Designing a minibinder against a lipocalin-like domain-containing protein

The starting design is a 94-residue helical minibinder that lays its first two helices against a lipocalin-like domain-containing protein. All structures and outcomes described here come from computation, not from experiment.

Target sequence: MKKSIIFCALLVLFCSCSNDNIKAVTTDYQGKWELYQMSGNIPNGETTGAAMEWQEYYFFNTDGSFTKSRTRNGTKTEISGTYIITKIQEESFLELTYKTNSELIGSCYGNNKEELTILPNSVLSSSWKNCDGPGLEYKKTN

Starting binder sequence: DRHQKQFFKEVEKYIKEVEKNIKNADPEQRQQWIQRLERYQRMLEGLLAVLRDKFQKAKKSGDKKTAKRVKRRIKIAAKLLYRVKKLIKKLKAQ

Predicted complex (target, then binder):
């Protein structure tokens, strides 16, 4: 119903007549997604804006690449990788795969991967909180 | 940890839903259940690795209060992991 028809038309131009690449379609999430809220173990201890322990964003590209940038204590670091969109029942996720190991990777998996749950109202939520990491919520800003 | 408590409740609720309906599911439903249970398995395995490290550090530093809390979370996560793996095995055998 949404933009999948346009993607299928582009595949026809390359002599591909199937929707086999639909899970690689990433145009719906293209752009900048900024960390807007951190949460932890303390009830009502959510932080926002400058009160957060670090500043961070993802930039997702239409070709399935991304960058992640974190500014902490005045130091900006950036790493990159690729992402796909997966669906498990009613839930959809961005599955991120990084090129190298990094302290910026917030994941339970220990395999250079991250997972962001796609929520309503243009929100991405990190799954790292499920394995003793912080709650991290991102909102699209461009 | 409220996030871990919410996650444990989510996993347990899902296990019970699958167990309740397992005999009436078609192959597509079974595959969907397996996919989500396998995600839970990976998350629980990652959580256990983190918690076991924290438990050892708390023991080494003499922080008995933290060690007790972390040990309780390890027990819950390990029990859920066992149930998840058992259920996946049962679903794949169908």
């Amino acid at each position: 119903m949404k933009k999948s028809i346009i993607f299928c038309a582009l595949l026809v131009l390359f002599c591909s007549c199937s929707n086999d690449n639909i899970k690689a379609v990433t145009t719906d999430y293209q752009g900048k997604w900024e960390l807007y809220q951190m949460s932890g173990n303390i009830p009502n201890g959510e932080t926002t804006g400058a009160a957060m322990e670090w500043q961070e964003y993802y930039f997702f590209n239409t070709d399935g690449s991304f960058t992640k940038s974190r500014t902490r204590n005045g130091t900006k670091t950036e790493i990159s990788g690729t992402y796909i969109i997966t669906k498990i029942q009613e839930e959809s996720f961005l599955e991120l795969t990084y090129k190298t190991n990094s302290e910026l990777i917030g994941s339970c998996y220990g395999n250079n991967k991250e997972e962001l749950t796609i929520l309503p109202n243009s929100v991405l939520s990190s799954s790292w909180k499920n394995c003793d990491g912080p709650g991290l919520e991102y909102k699209k800003t461009n | 940890d409220r996030h871990q408590k919410q996650f444990f409740k989510e996993v347990e609720k899902y296990i019970k839903e699958v167990e309740k309906n397992i005999k009436n599911a078609d192959p597509e439903q079974r595959q969907q259940w397996i996919q989500r249970l396998e995600r839970y398995q990976r998350m629980l395995e990652g959580l256990l690795a983190v918690l076991r490290d924290k438990f050892q550090k708390a023991k080494k530093s003499g922080d008995k209060k933290t060690a007790k809390r972390v040990k309780r979370r390890i027990k819950i996560a390990a029990k859920l992991l066992y149930r998840v793996k058992k259920l996946i095995k049962k679903l794949k055998a169908q």

On binder helix 1, R2 hydrogen-bonds to the backbone of target G40 and forms a salt bridge with target E46. Binder H3, Q4 and Y14 hydrogen-bond to target S39, D132 and Q89, respectively, and F7 rests on target N130.

On helix 2, binder Q32 and R36 meet the target's I88 and Q89. Binder R39 lies across target I88 and F93 and pairs with target E115. Further along, binder R42, M43, L47 and K54 contact target Y109, N130, C131 and D132, in that order.

Mutations are always in the binder. Each candidate is built from and compared with the reference, the best design so far, which is initially the starting design.

1. The predicted effect of Q32N+R36Y+R39A on binding is strongly negative. No reliable bound structure emerges, so the new contacts are unknown. The original side chains cover target I88, Q89 and F93, and alanine cannot reproduce the salt bridge from R39 to target E115. Changing so much of one patch may leave helix 2 without a foothold.

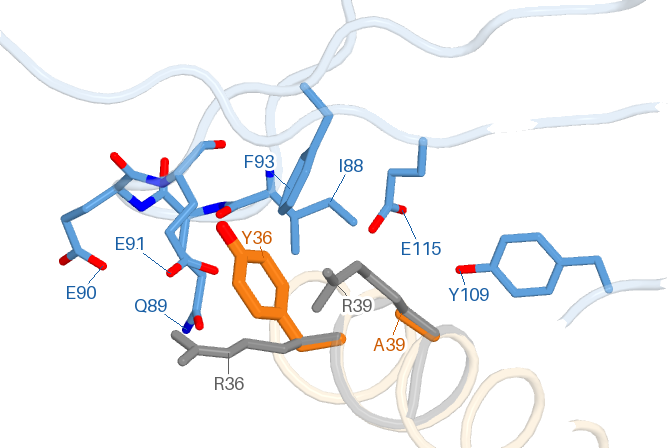
R39A and R36Y are laid onto the earlier design's pose near target I88, Q89, F93 and E115, with old side chains gray, new ones orange and target residues blue. Throughout, dashed lines are the polar contacts of just the one model drawn; the text goes by what most predictions agree on, which may be fewer bonds.

2. R2K+F7M+L47V seems, in the model, to hurt binding greatly. Lysine at position 2 only grazes target N41, losing arginine's bonds to target G40 and E46. Binder M7 and V47 keep their partners, target N130 and C131. The clearest loss is thus at position 2, where lysine keeps the charge but lacks arginine's broad hydrogen-bonding head, although the mutations cannot be separated.

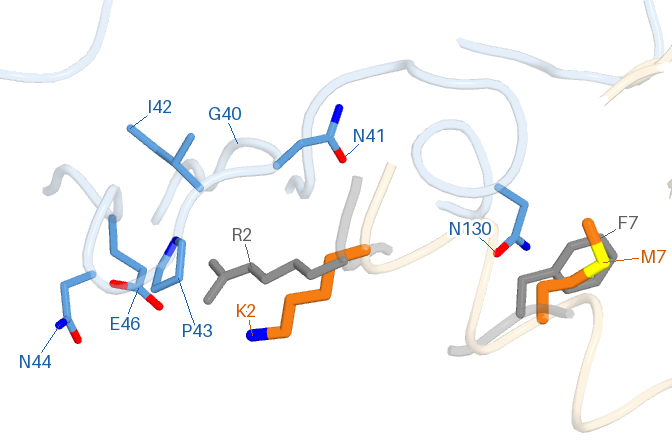
R2K and F7M are shown with target G40, N41, E46 and N130.

3. The affinity of Q35E+R39M+L47V is estimated to be far lower than that of the reference. Methionine at position 39 still covers target I88 and F93 but has no charge to offer target E115. Binder E35 remains at the fringe of target I88, while V47 touches target N130 and C131. The missing salt bridge is a plausible cause, but L47V is common to this candidate and the previous one.

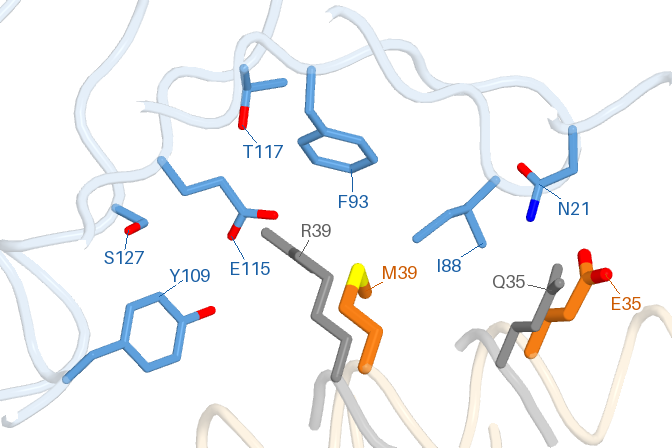
R39M and Q35E are shown with target I88, F93 and E115.

4. M43L+K79D+K86R is predicted to be a better binder than the reference. Where methionine packs only against target N130, leucine also engages target C108 and Y109, whose nonpolar surfaces suit a branched hydrocarbon side chain. Binder R36 gains a salt bridge to target E90. Positions 79 and 86, on helix 3, make no lasting target contact, so M43L is the likeliest contributor. All three mutations enter the reference.

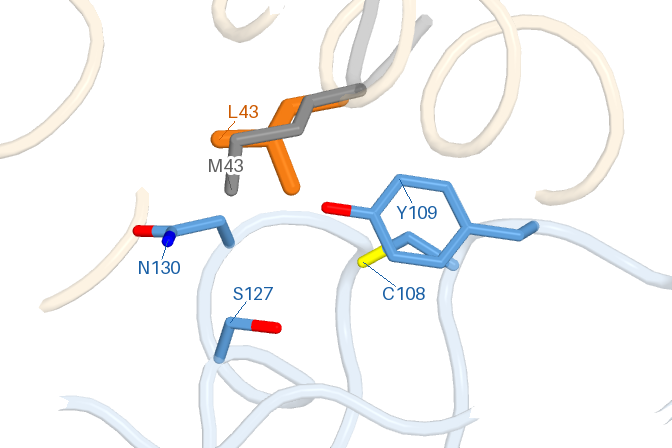
M43L is shown with target C108, Y109 and N130.

5. The computed effect of R36N+V50A on binding is strongly negative. Asparagine at position 36 still touches target I88 but gives up the hydrogen bond to target Q89 and the salt bridge to target E90. Alanine at position 50 loses valine's packing against target D132, and binder L43 slips off target N130. Either shortened side chain could be responsible.

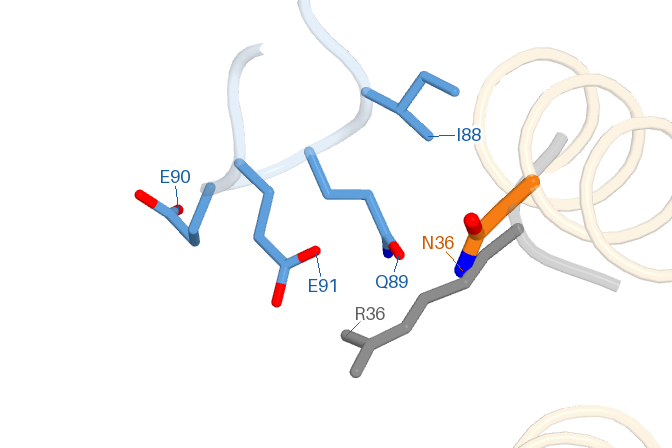
R36N is shown with target I88, Q89 and E90.

6. W33M+Q35Y is expected to help binding. Glutamine at position 35 only skims target K87 and I88, whereas tyrosine packs against I88, plausibly because its ring offers more nonpolar surface. Position 33 has only marginal contact with target Q89 before and after, and binder Q32 gains a hydrogen bond to that residue's backbone. Both mutations are carried forward.

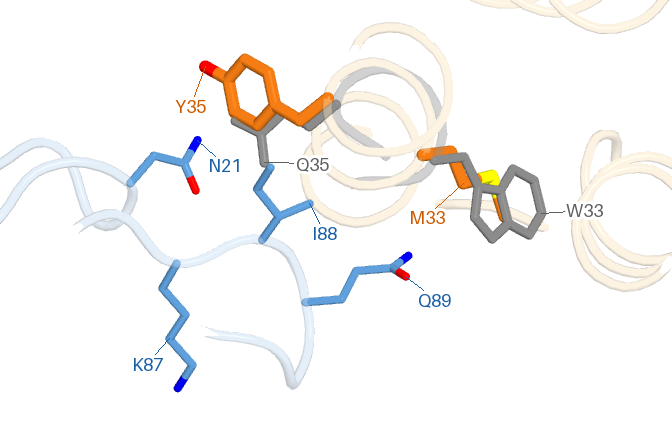
Q35Y and W33M are shown with target K87, I88 and Q89.

7. The affinity of Y14A+Y35L+R36A is estimated to be close to that of the reference, which is retained. Leucine takes over tyrosine's packing on target I88, while both alanines give up hydrogen bonds to target Q89. Those bonds appear dispensable here, perhaps because water readily replaces them. This also suggests that candidate 5 suffers from V50A or from asparagine itself, more than from losing arginine.

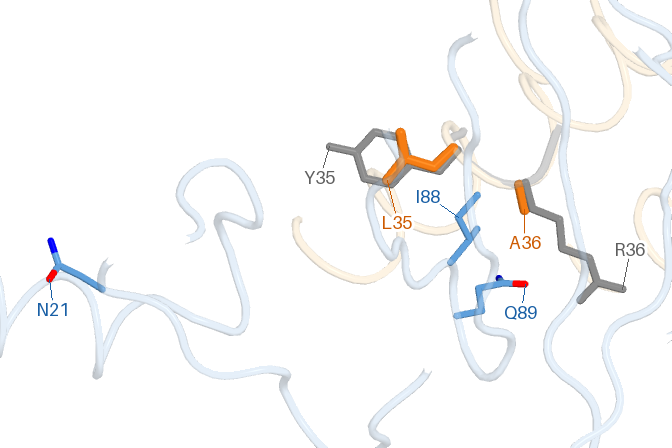
R36A and Y35L are shown with target I88 and Q89.

8. Q4S+F8R+Y35L+K54H is modelled as a better binder than the reference. The smaller serine at position 4 keeps the hydrogen bond to target D132, and L35 stays on target I88. Binder R8 makes no persistent contact, and H54 forfeits lysine's salt bridge to target D132. Meanwhile binder R2 trades its salt bridge with target E46 for packing on target N41 and P43 and a backbone hydrogen bond to N41. This closer fit may explain the gain, but no single mutation can be credited. All four join the reference.

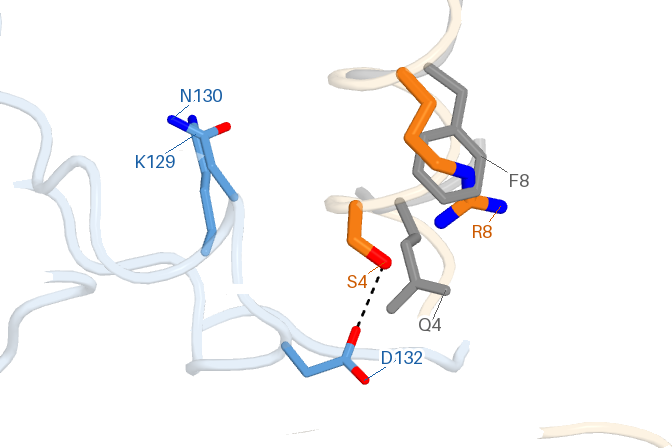
Q4S and F8R are shown with target K129, N130 and D132.

9. The predicted effect of R39Q+V50E on binding is strongly negative. The model finds no dependable way to seat this candidate. Glutamine removes the charge that pairs with target E115, and glutamate puts a negative charge where valine sits near target C131 and D132. Repulsion from D132 is a reasonable guess, but there are no contacts to confirm it.

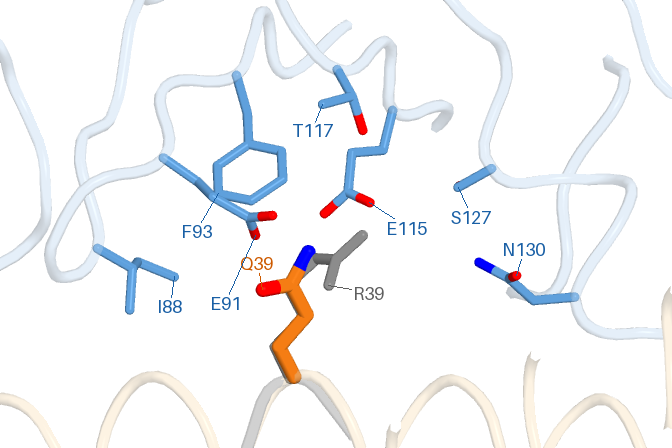
R39Q is laid onto the earlier design's pose near target I88, F93 and E115.

10. Y14H+R39I+L43N appears in the computation to hurt binding severely. Isoleucine at position 39 covers target I88 and F93 but leaves target E115 unpaired. Asparagine at position 43 touches target N130 in place of C108 and Y109, and H14 loses the hydrogen bond to target Q89. Since candidate 7 tolerates losing that bond, the helix 2 mutations are the stronger suspects.

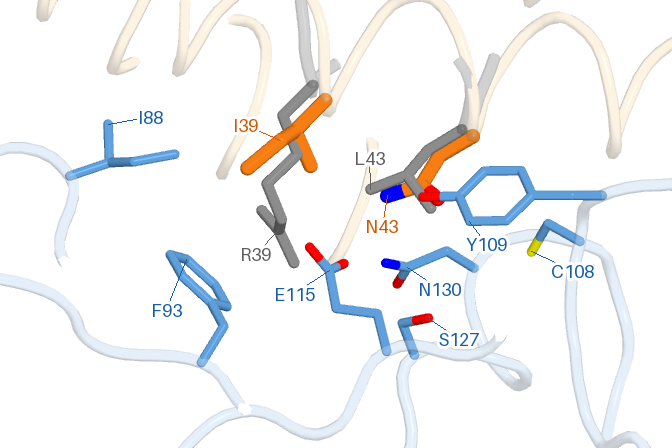
R39I and L43N are shown with target I88, F93, C108, Y109 and E115.

11. The affinity of R2K+L43V+G46P is estimated to be far below that of the reference. Binder K2 keeps only a backbone hydrogen bond to target N41, and V43 reaches target C108 and N130 but not Y109. Proline at position 46 gains packing on target C108, yet it lacks the amide hydrogen a helix needs and may distort helix 2. Weakened contacts elsewhere, including binder S4 to target D132, fit a broader disturbance.

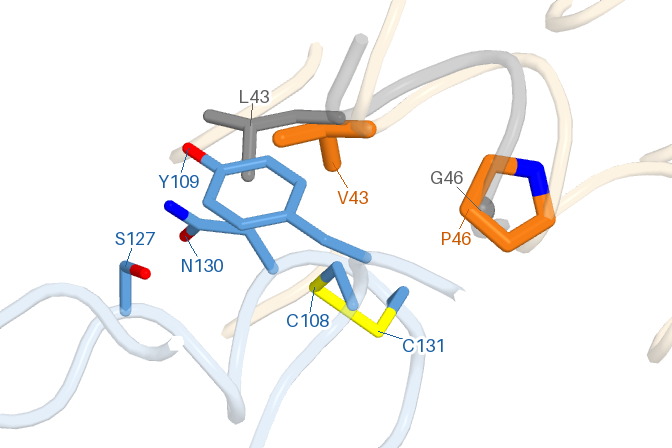
L43V and G46P are shown with target C108, Y109, N130 and C131.

12. S4G+Y14A+K16N+H54K is predicted to be about as good a binder as the reference, and is not adopted. Glycine and alanine drop the hydrogen bonds to target D132 and Q89, while K54 restores a salt bridge to D132. Position 16 stays out of the interface. The gains and losses may cancel, or these polar contacts may each be worth little.

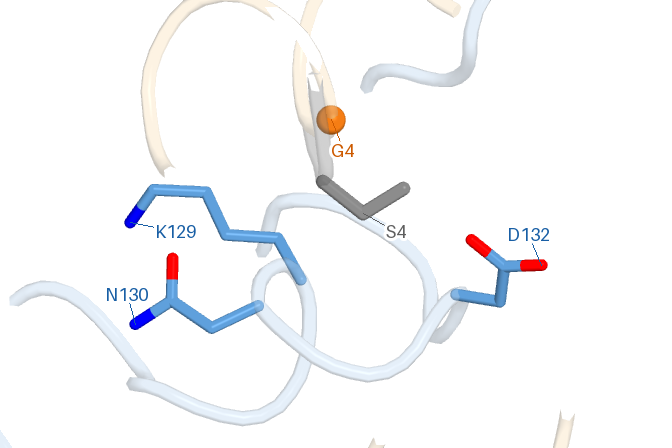
S4G is shown with target K129, N130 and D132.

13. The modelled effect of F7W+L43I+L47R on binding is strongly negative. Binder W7 and R47 keep the same partners, target N130 and C131, while I43 exchanges target Y109 for N130. Binder R39 also lifts off target I88. The contacts do not single out a cause, although a bulkier ring at position 7 or a charge against the nonpolar cysteine could be costly.

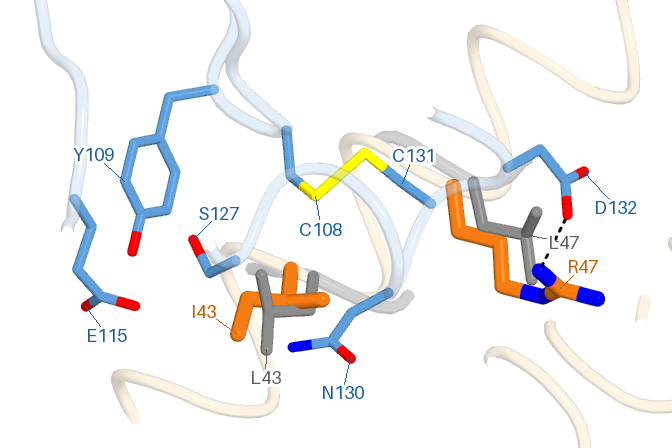
L43I and L47R are shown with target C108, Y109, N130 and C131.

14. L35R+L43W+R73F is expected to hurt binding greatly. Tryptophan at position 43 leaves target C108, hydrogen-bonds to target Y109 and spreads over target E115, S127 and N130. Binder R35 adds a hydrogen bond to the backbone of target K87. However, F73 on helix 3 loses arginine's salt bridge to target D132, and the binder's N-terminus loosens from target N41. The large ring may gain its contacts by displacing the rest of the binder.

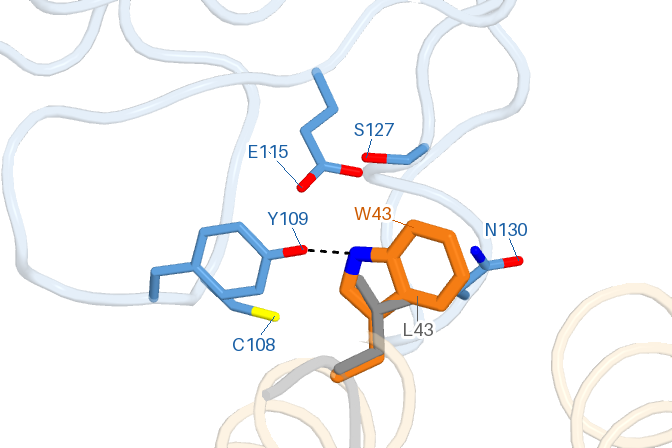
L43W is shown with target C108, Y109, E115, S127 and N130.

15. The affinity of R39Q+L43H+H54S is estimated to be close to that of the reference, which stays in place. Binder Q39 keeps its packing on target I88 and F93 and hydrogen-bonds to target E115. Binder H43 covers target C108 and Y109 while hydrogen-bonding to target E115 and N130. Position 54 remains out of contact. Apparently neutral donors can together stand in for the salt bridge, so R39Q need not explain candidate 9 by itself.

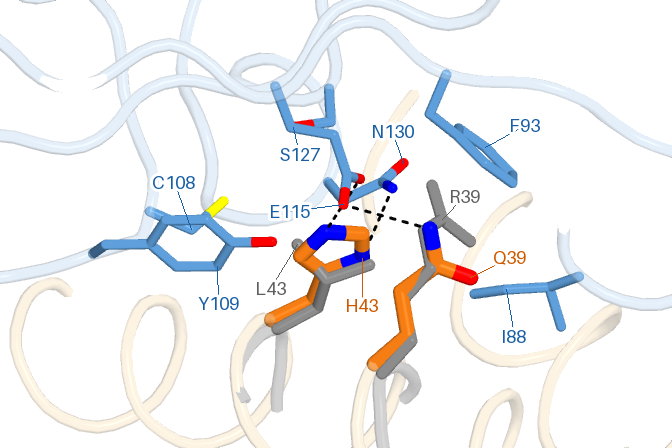
R39Q and L43H are shown with target I88, F93, C108, Y109, E115 and N130.

16. H3N+M33I+R36S+R39K is predicted to be a far worse binder than the reference. Lysine at position 39 keeps the salt bridge to target E115 but no longer covers target I88, which suggests that charge alone is not enough. Binder N3 leaves target S39 for the backbone of target G133, and R2 loses its bond to target G40. Binder S36 retains target Q89 but not E90, and position 33 remains marginal. The damage could arise on either helix.

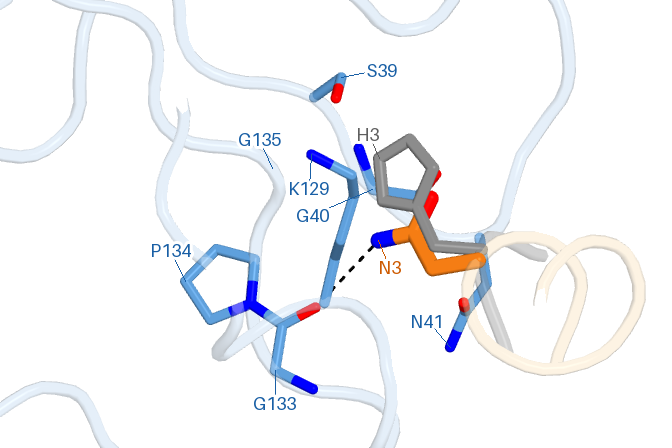
H3N is shown with target S39, G40, K129 and G133.

17. The computed effect of Q32S+R36K+L43I on binding is neutral, and the reference is unchanged. Binder S32 still hydrogen-bonds to target Q89, and K36 replaces arginine's polar bonds with packing on target I88 and Q89. Isoleucine at position 43 again contacts target C108 and N130 without Y109. Its tolerance here points to F7W or L47R as the likelier burden in candidate 13.

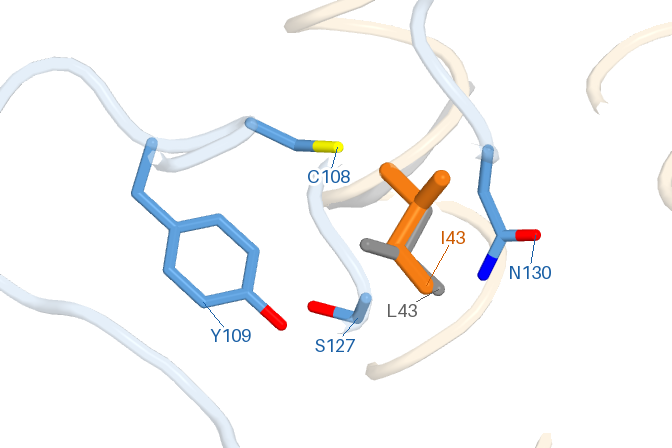
L43I is shown with target C108, Y109 and N130.

The best design overall is candidate 8, which is predicted to bind far better than the starting design, with a confidently modelled interface. Relative to the start it carries Q4S+F8R+W33M+Q35L+M43L+K54H+K79D+K86R.

Final binder sequence: DRHSKQFRKEVEKYIKEVEKNIKNADPEQRQQMILRLERYQRLLEGLLAVLRDHFQKAKKSGDKKTAKRVKRRIKIAADLLYRVKRLIKKLKAQ

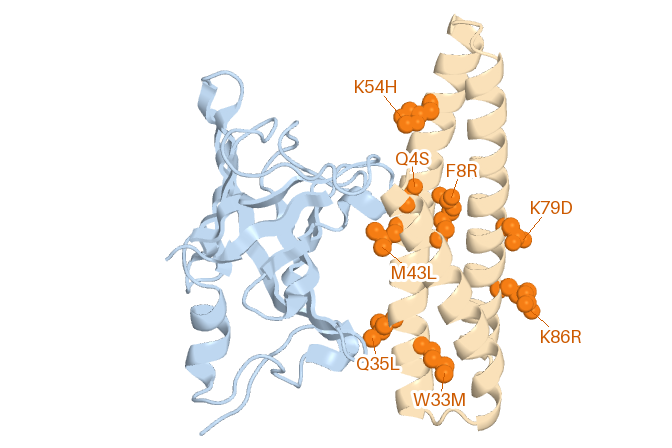
The final complex is shown with the target pale blue, the binder pale orange and the side chains that differ from the start as orange spheres.

The predictions favor an interface centered on binder positions 39 and 43. Position 39 needs to cover target I88 and F93 while supplying a polar partner for target E115. Arginine does both, and glutamine serves when accompanied by H43. Position 43 favors a medium-sized side chain against target C108 and Y109, with leucine preferred and histidine or isoleucine tolerated in some combinations. Nearby, leucine or tyrosine at position 35 suits target I88.

The predictions also favor keeping binder R2 and H3 against the target stretch from S39 to P43, F7 on target N130, L47 on target C131, V50 beside it and R73 paired with target D132. Every candidate altering one of these is predicted to bind far worse, though always with other mutations present. Binder positions 4, 14, 32 and 54 appear more permissive, and position 36 accepts alanine or lysine.

The changes to avoid, on the same joint evidence, are a purely nonpolar residue or lysine at position 39, valine, asparagine or tryptophan at position 43, proline within helix 2, and new charges at positions 47 and 50.